The binder covers the edge of a β-strand and the neighbouring, largely nonpolar face of a helix on the SIS domain of arabinose 5-phosphate isomerase KpsF from Escherichia coli O6:H1.

Target sequence: VLNLIMNCKGHVILSGMGKSGHVGRKISATLASTGTPSFFIHPAEAFHGDLGMITPYDLLILISASGETDEILKLVPSLKNFGNRIIAITNNGNSTLAKNADAVLELHMANETCPNNLAPTTSTTLTMAIGDALAIAMIHQRKF

The starting design is an 82-residue minibinder: QEVVRVDLDVDPAEYESELDRRADMLVQIALSLAKSEGESKKERNQVVDLAEDWIVNTQGAEQPDADVEKIAERLAKKYLNQ

Predicted complex (target, then binder):
Amino acid sequence: VLNLIMNCKGHVILSGMGKSGHVGRKISATLASTGTPSFFIHPAEAFHGDLGMITPYDLLILISASGETDEILKLVPSLKNFGNRIIAITNNGNSTLAKNADAVLELHMANETCPNNLAPTTSTTLTMAIGDALAIAMIHQRKF
Amino acid sequence: QEVVRVDLDVDPAEYESELDRRADMLVQIALSLAKSEGESKKERNQVVDLAEDWIVNTQGAEQPDADVEKIAERLAKKYLNQ
């Protein structure tokens, strides 16, 4: 995960549907504020405008709790055809999205509120934690 | 394919605040992301120290009534003294 972000020569582009979209927007804002060029694009805008907004140098972080979100999966063939690297953030490492990603961040909640997707009862706290964790891990990685 | 798996054990009942719980989640995710081949105690402690500094510097200014120093002390006790 971090190695793909470190080696990205373009923007780190986040995408996701619904509550996964809120996660993606927070992550992109945190990355941009800490020196990683990043923005969020809605899956429909990416699908229709991918040549105008996405370059071959860009890294895609695709967020789907199930890893089976149709709007996200529709992006994968085009991204792979253009040679873009894909990071999946998902609850299911055996999902279609995860199987097509170059790296996977697989998140599981071990308590009674264990999520079946990234939008469960603790979604706001998890959203902020993921973004800050990525920023901190990048700061650590860059120190060496 | 690289897989970073994080099993979060962050029961809301075990924390004094949502900021406290978020800080612990942050450390658990950051350690999993930063894990290198042959994880060293020094490298793990550096990540924990960065997370503590991040919380104090970003949350202390934005939430002046939050006890961010106490949260940082709990993270140190949990992750550095073991």

All structures and binding effects here are computed, not measured. Each variant changes the binder and is compared with the reference, the best design up to that point.

## Position 11

What does serine in place of Asp11 do? It is predicted to be tolerated, and the reference stays. This loop residue no longer holds a negative charge near the target's Glu112 and rests against Asn111 instead. The binder's Val10 loses contact with target Met109, which may offset that relief.

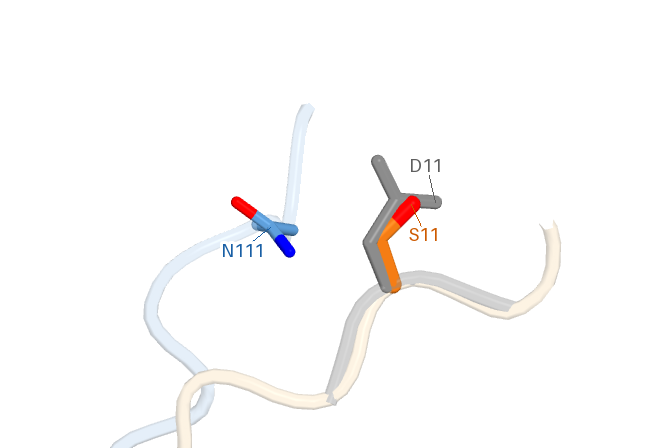
Serine (orange) in place of Asp11 (gray), with the target's Asn111 (blue). These views use one predicted model apiece and draw its polar contacts as dashes; the text counts only contacts that most of the models share.

## Positions 37 and 50

How does the binder fare with alanine in place of Glu37 and isoleucine in place of Leu50? It scores slightly above the reference, and both changes are kept. In the first helix, Ala37 meets target Leu2, where glutamate had no steady partner. In the second, Ile50 adds target Ile136 to leucine's contacts with Ile139 and His140. Either nonpolar contact could account for the difference.

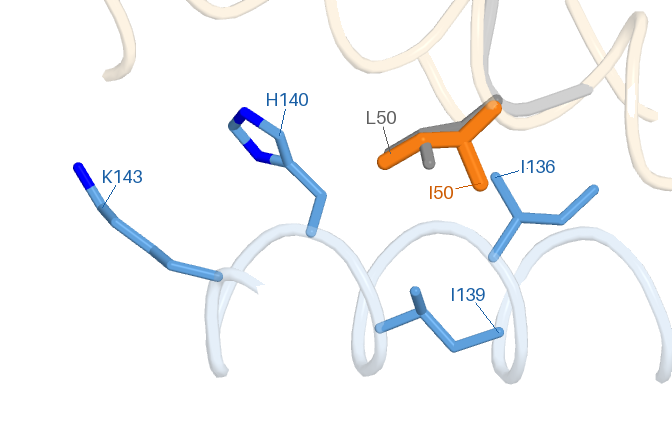
Isoleucine in place of Leu50, with target Ile136, Ile139 and His140.

## Position 43

Does glutamine in place of Glu43 matter? Predicted binding is about the same, so the change is set aside. Both versions of this second-helix residue lie against target His140 and share a backbone hydrogen bond with it, suggesting that the charge matters little.

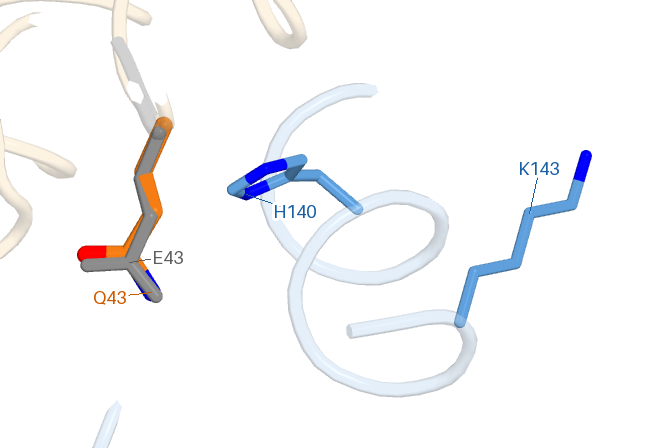
Glutamine in place of Glu43, with target His140 and Lys143.

## Positions 26 and 30

What follows from tryptophan in place of Leu26 and lysine in place of Ala30? The pair is predicted to be severely damaging and is dropped. The original first-helix residues sit against the target's Ala129 and Ala133. The variant cannot be placed reliably, so its contacts are unknown, but helices this close together plausibly lack room for the added bulk or a buried charge.

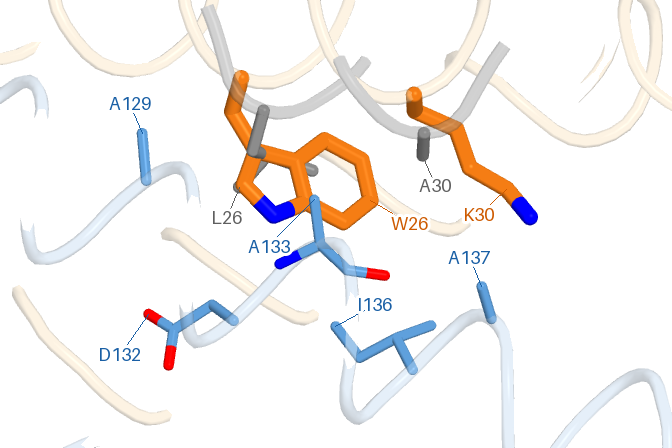
Tryptophan in place of Leu26 and lysine in place of Ala30, with target Ala129, Asp132 and Ala133.

## Position 39

And tyrosine in place of Glu39? This is predicted to strengthen binding and enters the reference. The loop glutamate hydrogen-bonds to target His140 and Gln141. Tyrosine keeps both bonds and also lies against target Leu2 and His140, so the likely benefit is a ring that covers surface without giving up polar interactions.

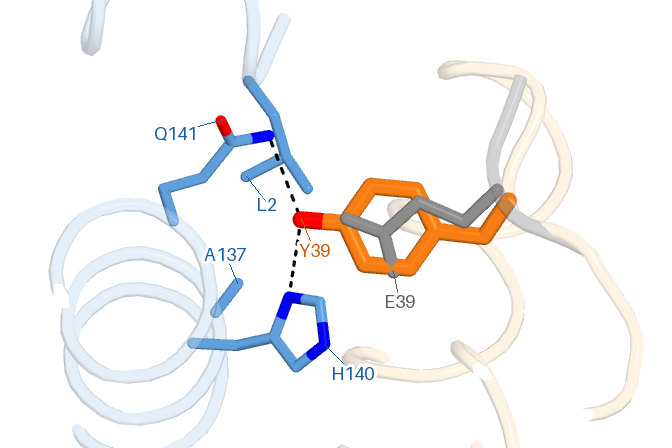
Tyrosine in place of Glu39, with target Leu2, His140 and Gln141.

## Positions 21, 43 and 80

What comes of leucine in place of Arg21, glutamine in place of Glu43 and lysine in place of Leu80? The result is a slight predicted gain, and all three carry forward. Leu21, in the first helix, trades a salt bridge to target Glu112 and a hydrogen bond to Thr122 for packing against Thr125. Beside it, the binder's Arg22 gains a salt bridge to target Asp132. Gln43 stays against target His140, and position 80 has no steady partner before or after. No single change can be credited.

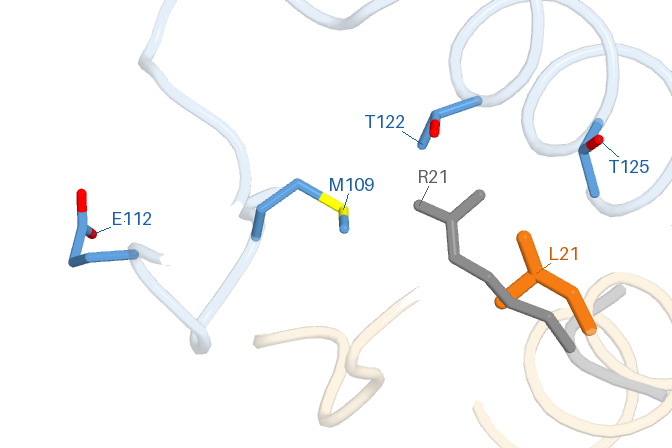
Leucine in place of Arg21, with target Glu112, Thr122 and Thr125.

## Positions 1, 5 and 6

What about glutamate in place of Gln1, serine in place of Arg5 and methionine in place of Val6? Together they are predicted to weaken binding and are not kept. Glu1 gives up hydrogen bonds to the backbone of target Ala98 and Ala101, pairing with Asp102 but bringing like charges together. On the binder's strand, Ser5 reduces a salt bridge with target Glu106 to a hydrogen bond and leaves His108. Met6 retains valine's contacts, so the altered charges are a plausible cause.

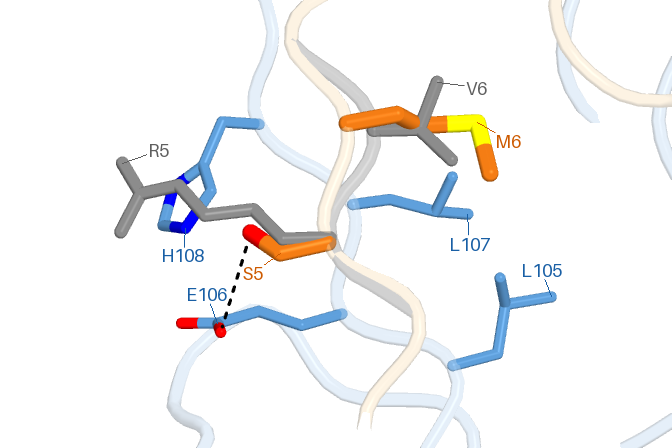
Methionine in place of Val6 and serine in place of Arg5, with target Glu106, Leu107 and His108.

## Positions 3, 22 and 46

Where does a variant land with isoleucine in place of Val3 and tyrosines in place of Arg22 and Gln46? It scores below the reference, which stands. Ile3 still touches target Val104. Tyr22 exchanges the salt bridge to target Asp132 for a hydrogen bond, while Tyr46 lies against target His140 without glutamine's hydrogen bond. The rings may not repay the polar interactions they displace.

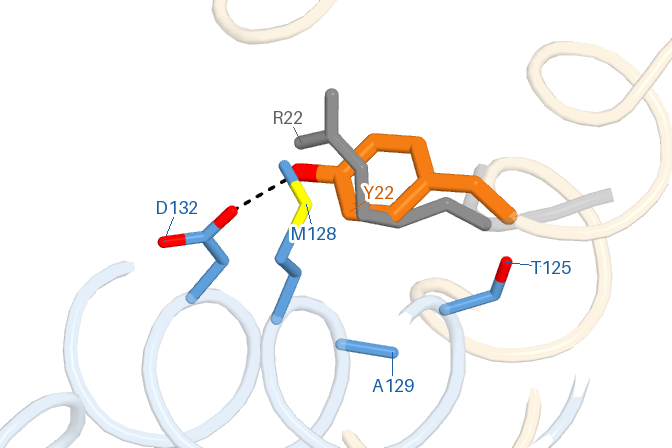
Tyrosine in place of Arg22, with target Met128, Ala129 and Asp132.

## Positions 3, 7 and 50

What is the effect of isoleucine in place of Val3, glutamate in place of Asp7 and leucine in place of Ile50? The set is predicted to be tolerated, leaving the reference unchanged. On the strand, Ile3 keeps target Val104, and position 7 still only grazes the target. Leu50 loses target Ile136, apparently at little cost in this combination.

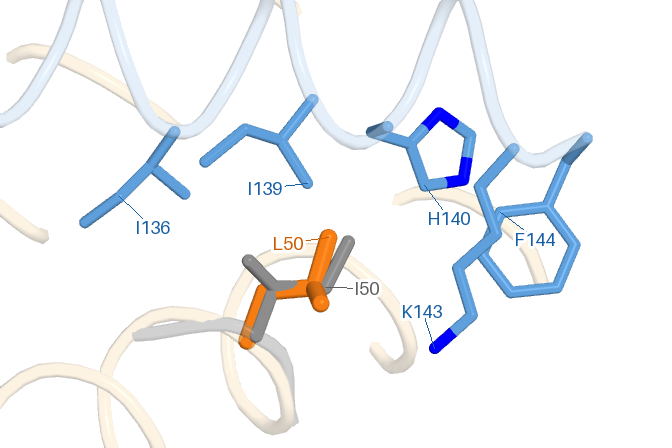
Leucine in place of Ile50, with target Ile136, Ile139 and His140.

## Positions 43, 51 and 54

How does the second helix take isoleucine in place of Gln43, valine in place of Ala51 and tyrosine in place of Trp54? A large predicted loss rules this variant out. Ile43 nearly loses target His140, though Val51 reaches target Ile136. Tyr54 hydrogen-bonds to target Asp132 but lacks tryptophan's contacts with Thr34 and Ile139, suggesting that the smaller ring cannot span this patch.

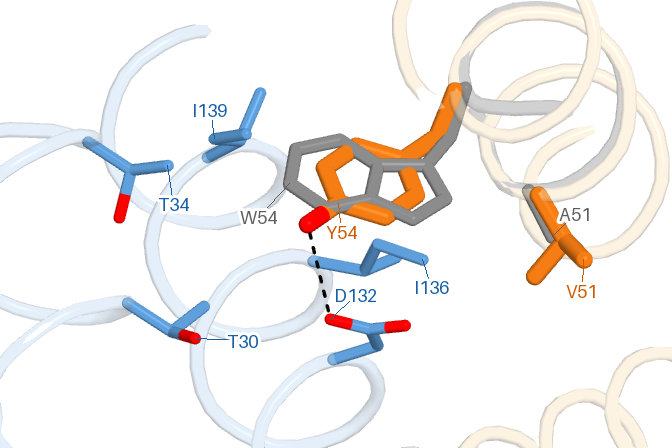
Tyrosine in place of Trp54 and valine in place of Ala51, with target Thr34, Asp132, Ile136 and Ile139.

## Positions 26, 32 and 51

What happens with alanines in place of Leu26 and Ser32, and glycine in place of Ala51? The variant scores level with the reference and is not adopted. Ala26 still meets target Ala129 and Asp132, and the binder's Ala30 picks up the contact it loses with target Ile136. Positions 32 and 51 have little or no target contact either way, which may explain their tolerance.

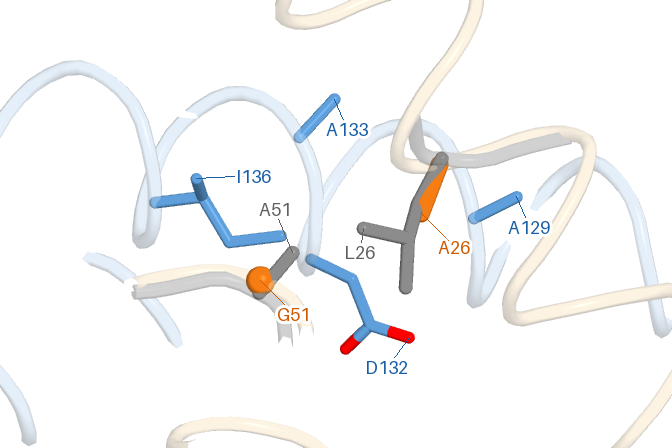
Alanine in place of Leu26 and glycine in place of Ala51, with target Ala129, Asp132 and Ile136.

## Position 66

What does valine in place of Ala66 do? It is predicted to be slightly advantageous and joins the reference. Neither residue makes steady contact with the target from this loop, so the contacts do not explain the result.

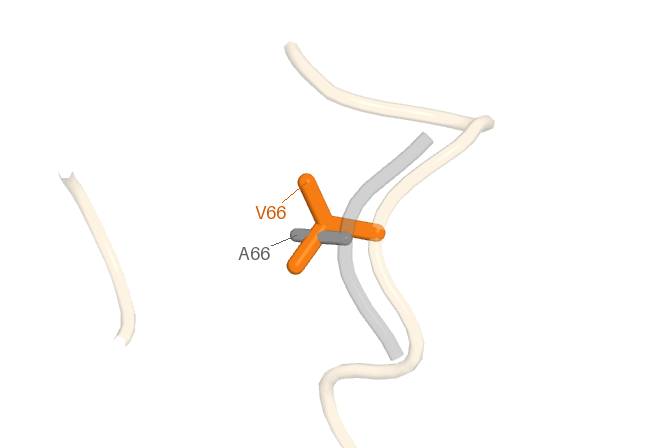
Valine in place of Ala66, with no target residue near enough to show.

## Positions 1, 21 and 54

What about methionine in place of Gln1, serine in place of Leu21 and glutamine in place of Trp54? These are predicted to diminish binding and are discarded. Met1 swaps hydrogen bonds to the target backbone for contact with target Val104, and Ser21 only brushes target Thr125. Gln54 hydrogen-bonds to target Asp132 but loses Thr30, Thr34 and Ile139. As with tyrosine here, reduced coverage may contribute.

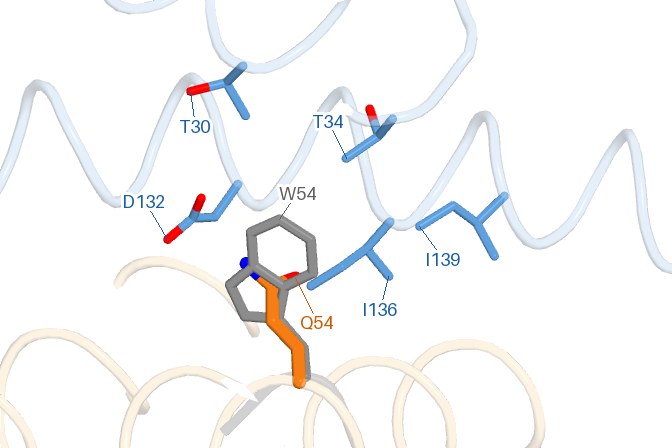
Glutamine in place of Trp54, with target Thr30, Thr34, Asp132 and Ile139.

## Position 25

Does serine in place of Met25 matter? It is predicted to weaken binding, so methionine stays. From the first helix, methionine spreads over target Thr125, Leu126 and Ala129, whereas serine scarcely reaches the last two. A short polar side chain probably leaves this largely nonpolar patch poorly filled.

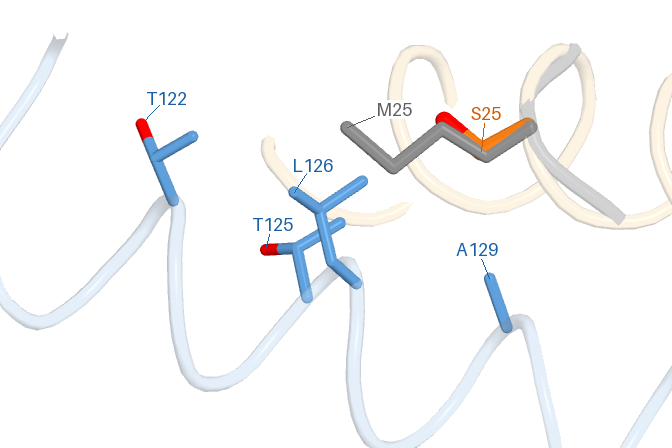
Serine in place of Met25, with target Thr125, Leu126 and Ala129.

## Positions 1, 43 and 46

How do phenylalanines in place of Gln1 and Gln43 fare alongside histidine in place of Gln46? The variant scores far below the reference and is dropped. Phe43 and His46 preserve the contacts with target His140. Phe1 touches target Val104, but its ring cannot replace glutamine's hydrogen bonds to the backbone of Ala98 and Ala101. The binder's Met25 and Leu26 also lose target Ala129, so the cost may be spread across the interface.

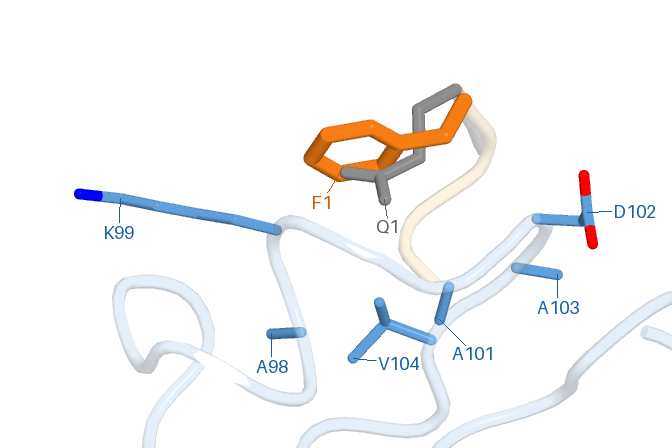
Phenylalanine in place of Gln1, with target Ala98, Ala101 and Val104.

## Positions 4, 6 and 50

What results from arginine in place of Val4, serine in place of Val6 and tyrosine in place of Ile50? The predicted loss is large, and the reference holds. The valines pair backbone to backbone with target Val104, Glu106 and His108 while covering Leu105 and Leu107. Arg4 hardly engages that strand, and Ser6 keeps only the pairing with target Glu106, perhaps because both favor a strand less than valine does. Tyr50 leaves target Ile136 and His140 and bonds to Lys143.

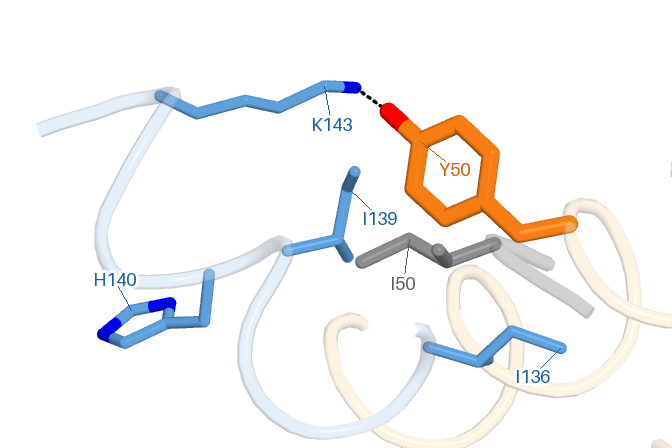
Tyrosine in place of Ile50, with target Ile136, Ile139, His140 and Lys143.

## The design and its target

The best design overall scores far above the start and carries Leu21, Ala37, Tyr39, Gln43, Ile50, Val66 and Lys80: QEVVRVDLDVDPAEYESELDLRADMLVQIALSLAKSAGYSKKQRNQVVDIAEDWIVNTQGAEQPDVDVEKIAERLAKKYKNQ

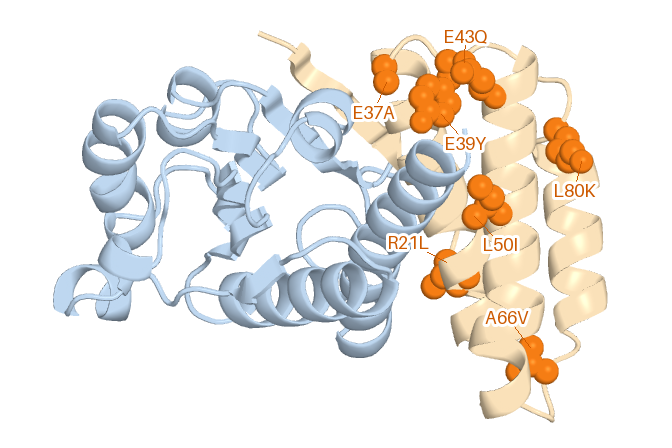
The final complex, with the target pale blue, the binder pale orange and side chains that differ from the start as orange spheres.

Along the target's strand, the predictions favor backbone pairing with valines at binder positions 4 and 6, a hydrogen-bonding glutamine at 1, and Arg5 opposite target Glu106. Against the target's helix, they favor a long nonpolar side chain at 25, Arg22 beside target Asp132, a small residue at 30, an aliphatic one at 50 and tryptophan's broad ring at 54. Near target His140, they prefer tyrosine at 39, which both packs and hydrogen-bonds. Of these preferences, only those at 25 and 39 rest on isolated changes.

The predictions argue against crowding binder positions 26 and 30, shrinking 25 or 54, disrupting the paired strand, and trading salt bridges or hydrogen bonds for bulk at 1, 22 or 46.